# A nanobody against a Dictyoglomus HEAT repeat protein

A surface that mixes carboxylates with aliphatic side chains poses a chemical problem: a binder must cover the greasy parts without stripping water from charges it cannot pair. The site considered here, on a HEAT repeat domain-containing protein from Dictyoglomus, is such a surface, with acidic loops set beside leucines and other nonpolar residues. All structures and binding effects described below are computed, and none has been measured.

Target sequence, possibly a single domain of the protein: MRNELVEVFVKYGKSIIPILIERLKEEDLEIKSSTIIALGRIGDKSVVPHIVEVLNNHEELAVVCAGALAKIGDKSALCQTSYNIRIKFYRTSFYARKDKKAS

Starting nanobody (VHH): QVQLQESGGGLVQPGGSLRLSCTASESNANLLLMGWYRQISGKERELVARINLRTDRIDYSDSVKGRFTITRDNTKNTVYLQMNSLKRGDTAVYYCNAYRLEDGRMRGIWGQGTQVTVSS

Residues are numbered sequentially along each chain, not by an antibody scheme. Every replacement is in the nanobody, and each mutant is made from and compared with the working design, the best sequence up to that point.

## CDR3 and CDR2 around the target's acidic loops

For the Tyr99→Lys mutant, we expect binding to be far weaker than that of the starting design. In CDR3, Tyr99 hydrogen-bonds to target Asp28 and the backbone of target Leu29, and also packs against that leucine. The mutant has no reliably modelled complex. Although lysine suits an acidic surface in principle, it probably cannot supply both the ring's packing and its polar geometry.

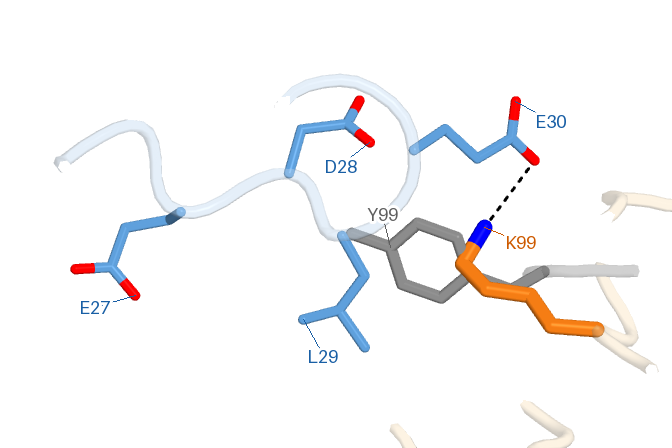
Tyr99→Lys beside target Asp28 and Leu29, with the old side chain in gray, the new one in orange and target residues in blue, as in all close-ups. In every panel, a dashed line is a polar contact in that particular model; the description keeps to bonds found in a majority of the models.

Asp59→Arg is predicted to be favorable for binding, and this mutant becomes the working design. The CDR2 aspartate has no persistent partner, whereas arginine hydrogen-bonds to the backbone of target Asn57. The pose shifts, and framework Tyr37 gains packing against target Asp28. Exchanging a negative charge for a long, positive hydrogen-bond donor plausibly suits this acidic neighborhood.

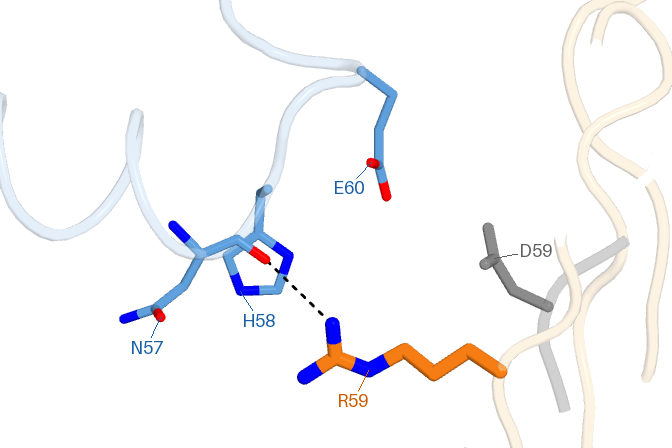
Asp59→Arg with target Asn57, His58 and Glu60.

The sequence containing Arg50→Val is computed to bind much more loosely and is dropped. Arg50, also in CDR2, meets both demands of the site, lying against target Leu29 while forming a salt bridge with target Glu60. Valine is short and uncharged, which may explain why no convincing placement emerges for the mutant.

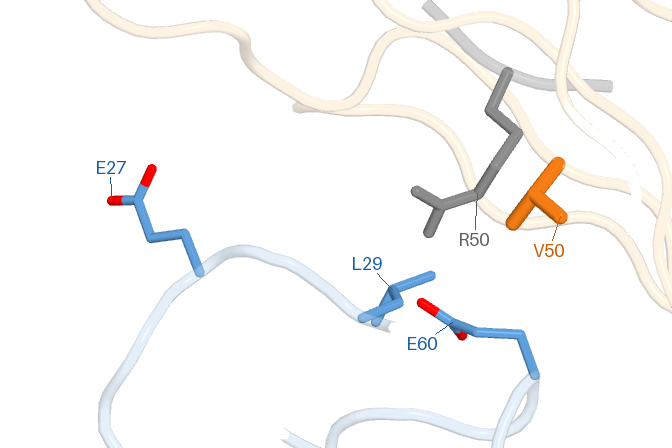
Arg50→Val with target Glu27, Leu29 and Glu60.

## CDR3 along the helix bearing target Glu30 and Ser33

The Gly108→Phe mutant probably binds far less strongly, according to the prediction. Gly108 hydrogen-bonds to target Glu30 through its backbone, and with phenylalanine here the complex cannot be modelled with confidence. A bulky ring may obstruct that close approach or disfavor a conformation available to glycine.

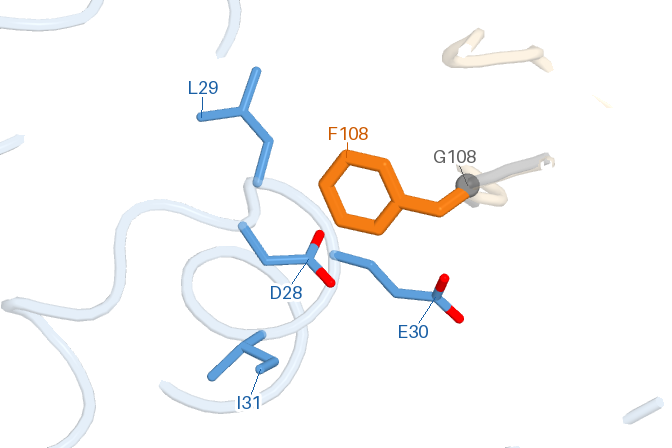
Gly108→Phe near target Leu29 and Glu30, with the mutant laid onto the earlier design's pose.

With Met106→Leu, we expect weaker binding than with the working design, so methionine stays. Both side chains pack against target Leu29 and Leu61, and both residues make a backbone hydrogen bond to target Ser33. Elsewhere, nanobody Tyr99 gains packing on target Glu30, while nanobody Arg54 loses contact with target Ala96. These changes do not clearly explain the decline, though flexible, unbranched methionine may fit between the leucines better.

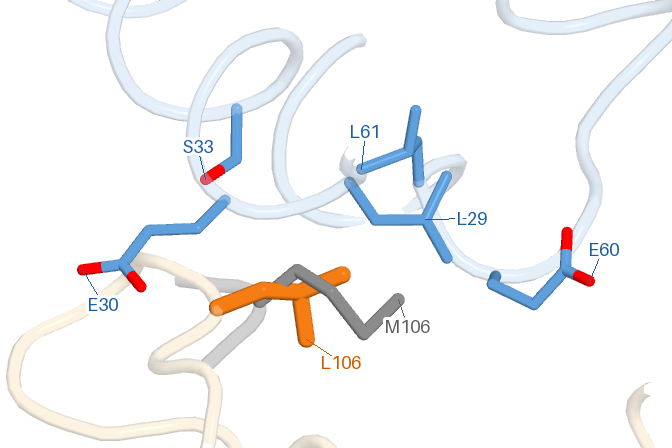
Met106→Leu among target Leu29, Ser33 and Leu61.

Met106→Ile is predicted to be unfavorable for binding and is not kept. Isoleucine packs against target Leu29 and Ser33, but gives up methionine's contact with target Leu61 and the backbone hydrogen bond to Ser33. Nanobody Arg54 again loses target Ala96. Branching next to the backbone probably shortens the reach and disturbs the main chain, so hydrophobicity alone seems insufficient.

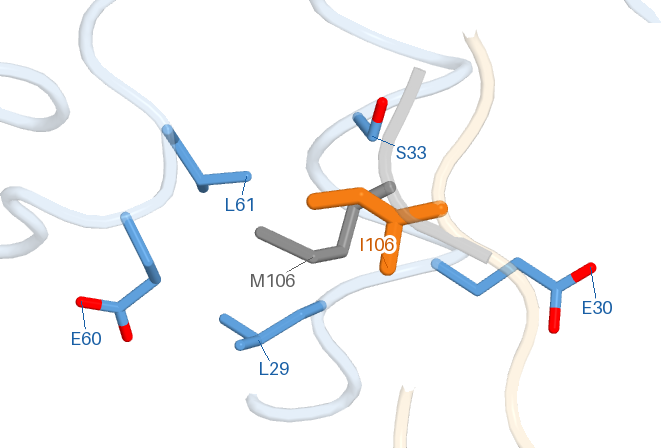
Met106→Ile among target Leu29, Ser33 and Leu61.

The sequence containing Arg105→Pro is modelled as binding much more loosely, with no dependable bound arrangement. Arg105 packs against target Ile37. Proline lacks its long side chain and also constrains the backbone immediately before nanobody Met106; either effect could be responsible.

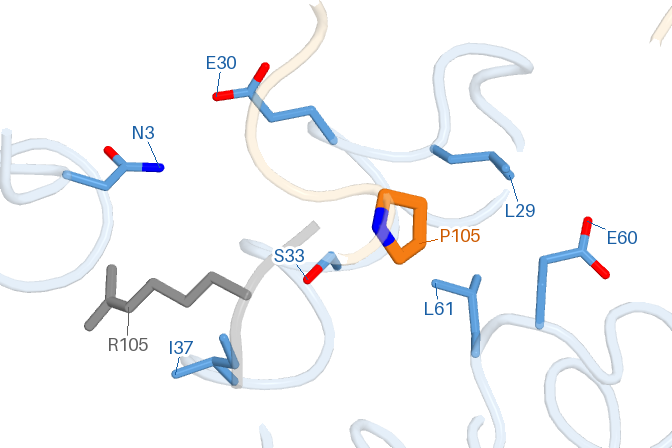
Arg105→Pro near target Ser33 and Ile37, with the mutant laid onto the earlier design's pose.

The Tyr99→Leu mutant is predicted to bind far less strongly, and its position on the target is uncertain. Leucine could in principle pack against target Leu29, but it has no hydroxyl for the hydrogen bonds to target Asp28 and the Leu29 backbone. Together with the lysine result, this suggests that neither charge nor a nonpolar side chain alone substitutes for tyrosine.

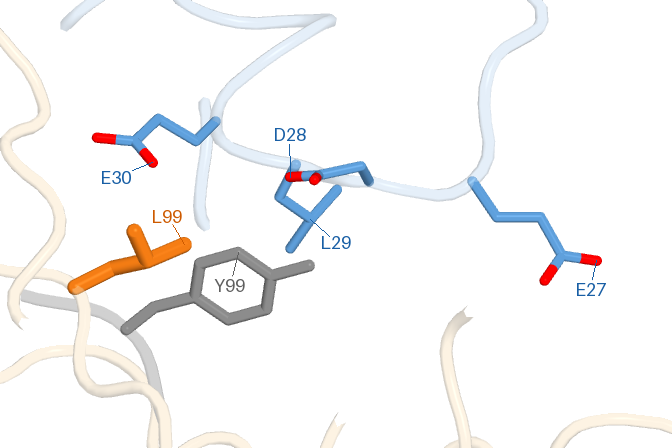
Tyr99→Leu beside target Asp28 and Leu29.

For Met106→Leu combined with Gly108→Ser, we expect binding to be much weaker than the working design's. The original residues make backbone hydrogen bonds to target Ser33 and Glu30, respectively, and the double mutant yields no trustworthy complex. Leu106 alone carries a smaller predicted penalty and retains its contacts, which suggests that even a small side chain at 108 adds harm, although serine is not tested there by itself.

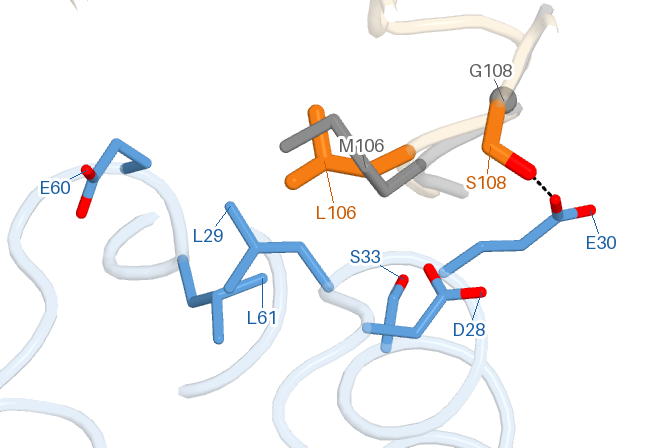
Met106→Leu and Gly108→Ser with target Leu29, Glu30, Ser33 and Leu61.

Met106→Ser is computed to be strongly unfavorable for binding, and no clear binding mode is found. Small, polar serine presumably cannot cover target Leu29 and Leu61. Its penalty exceeds that of leucine or isoleucine, consistent with a need for nonpolar bulk that methionine meets best.

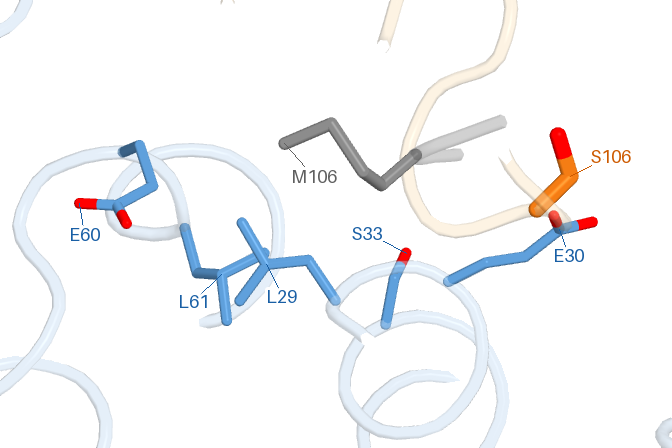
Met106→Ser near target Leu29 and Leu61, with the mutant laid onto the earlier design's pose.

The sequence containing Gly108→Lys is predicted to bind far more loosely. Lysine might pair with target Asp28 or Glu30, yet glycine's backbone hydrogen bond to Glu30 gives way to a complex that cannot be placed reliably. As with phenylalanine and serine, space or backbone conformation is the likely constraint. The working design still carries only Asp59→Arg.

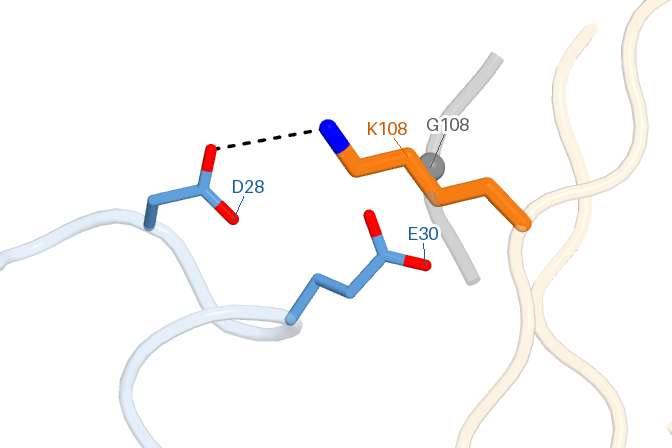
Gly108→Lys with target Asp28 and Glu30.

## CDR1 and the CDR3 edge of the interface

The mutant with Leu32→Arg and Arg107→Tyr is expected to bind more strongly, and both replacements enter the working design. In CDR1, Leu32 only grazes target Glu60, and Arg32 has no stable partner in this model. Position 107 exchanges a salt bridge with target Glu30 for light contact with target Asn3 and Glu30. Nanobody Leu101 gains packing on target Val63, while Tyr37 and Arg54 of the nanobody lose target Asp28 and Ala96, respectively. The new nonpolar contact may help, but the local contacts do not explain the gain, and neither replacement can be credited alone.

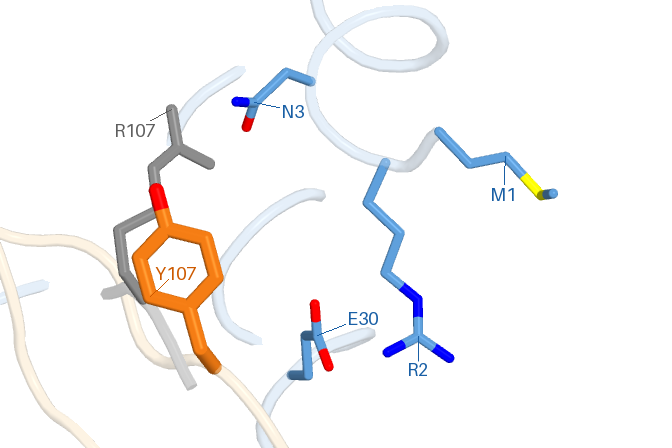
Arg107→Tyr with target Met1, Arg2, Asn3 and Glu30.

For Tyr107→Asp together with Gly108→Leu, we expect far weaker binding, and the pair is discarded. Tyr107 brushes target Asn3 and Glu30, and Gly108 provides the backbone hydrogen bond to Glu30; the mutant has no credible pose. Aspartate may repel that glutamate and leucine may crowd the main chain. The two effects cannot be separated, although the result agrees with the other mutants lacking Gly108.

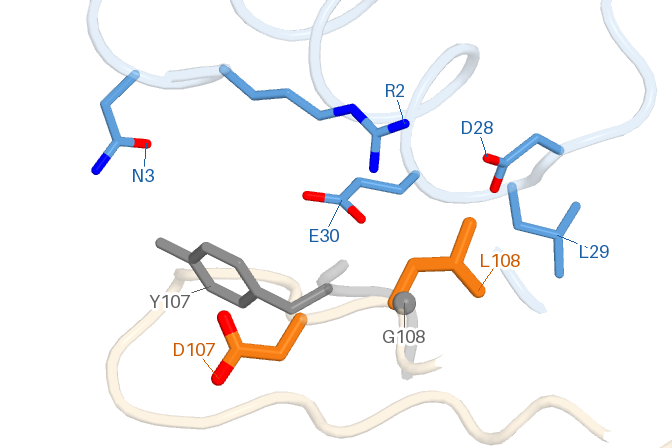
Tyr107→Asp and Gly108→Leu near target Asn3 and Glu30, with the mutant laid onto the earlier design's pose.

Leu33→Ala is predicted to be strongly favorable for binding and is carried forward. In CDR1, Leu33 packs against target Glu60, whereas alanine makes only slight contact with target Leu29 and Glu60. Nanobody Arg50 moves its salt bridge from target Glu60 to target Glu27 and also hydrogen-bonds to the Glu27 backbone. Framework Leu47 trades its backbone hydrogen bond to Glu27 for packing, while framework Tyr37 stops packing on that residue. Removing nonpolar bulk from beside a carboxylate may relieve crowding and allow these neighbors to settle more favorably.

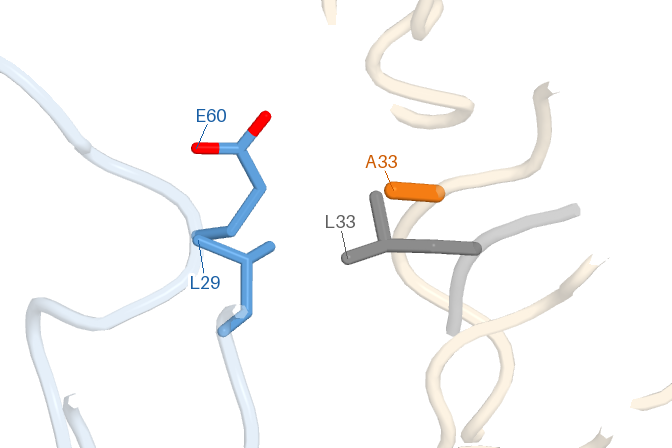
Leu33→Ala with target Leu29 and Glu60.

The sequence containing Arg32→Tyr is computed to bind more loosely, so arginine remains. In the current working design, Arg32 packs against target Glu60, and tyrosine does the same. The contacts therefore offer no explanation, but a positive charge near the acidic loop may help even without a salt bridge.

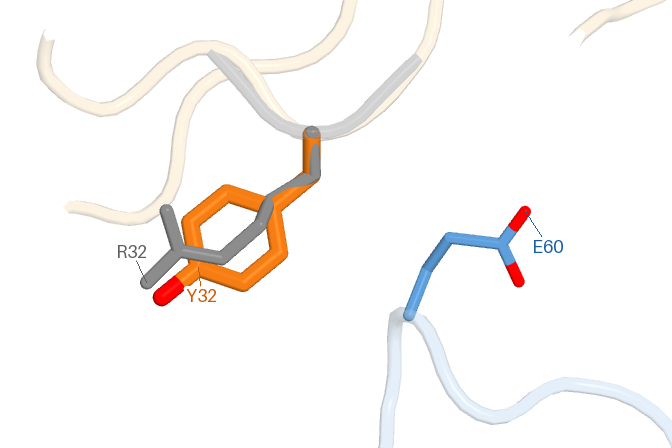
Arg32→Tyr beside target Glu60, with the earlier nanobody laid onto the new pose.

## CDR2 beside target Glu27

The Arg59→Lys mutant is predicted to bind about as strongly as the working design, which keeps its arginine. Arg59 now forms a salt bridge with target Glu27 and packs against target His58. Lysine preserves the salt bridge and packs on Glu27 instead, while nanobody Thr55 loses a hydrogen bond to target Glu59. With both ranking above the original aspartate by inference, a long, positive side chain seems to matter more than its exact shape.

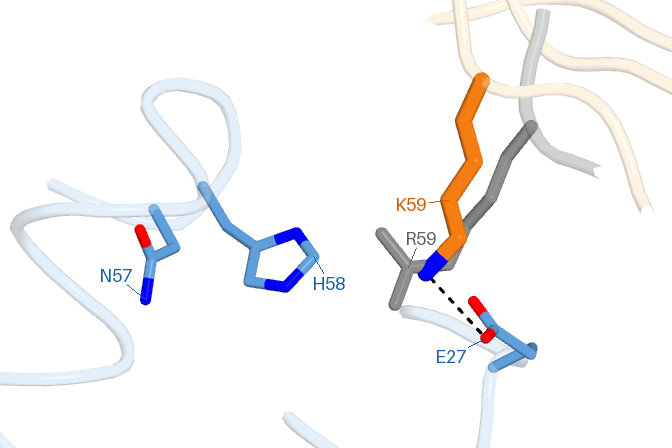
Arg59→Lys with target Glu27, Asn57 and His58.

## The interface as a whole

The best design overall carries Leu32→Arg, Leu33→Ala, Asp59→Arg and Arg107→Tyr. Its interface is modelled with confidence, and it is predicted to bind far better than the starting nanobody.

Final sequence: QVQLQESGGGLVQPGGSLRLSCTASESNANLRAMGWYRQISGKERELVARINLRTDRIRYSDSVKGRFTITRDNTKNTVYLQMNSLKRGDTAVYYCNAYRLEDGRMYGIWGQGTQVTVSS

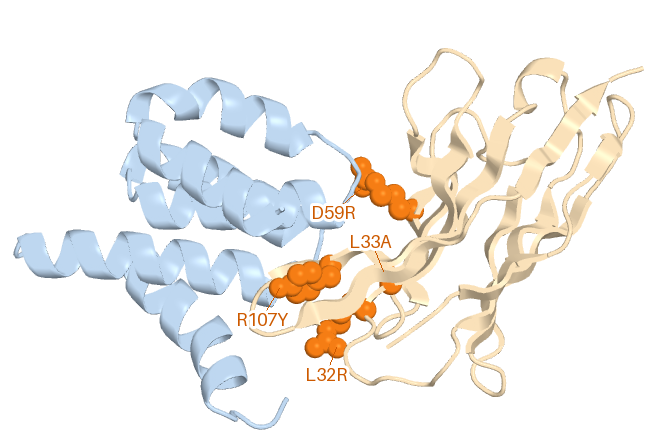
The final complex, with the target in pale blue, the nanobody in pale orange and the side chains that differ from the start as orange spheres.

At the center of this site, the predictions favor a precise CDR3 fit. Tyr99 supplies a ring for target Leu29 and hydrogen bonding to target Asp28. Flexible, nonpolar Met106 spans target Leu29, Glu60 and Leu61 while its backbone engages target Ser33, and Gly108 brings the main chain to target Glu30. Arg105 lies against target Ile37 and hydrogen-bonds to target Asn3.

Around this center, the predictions favor long, positive side chains facing the acidic loops: Arg50 and either arginine or lysine at 59 for target Glu27, and arginine over tyrosine at 32 beside target Glu60. Nanobody Arg57 pairs with target Glu59, though that position is never varied. Position 33 does better small, and tyrosine at 107 is supported only in combination with Arg32.

The predictions argue against side chains at 108, branched or small polar residues at 106, proline at 105, valine at 50 and aspartate at 59. They also argue against adding positive charge indiscriminately: lysine at 99 or 108 is strongly disfavored despite the nearby carboxylates, probably because shape and hydrogen-bond geometry come first at those positions.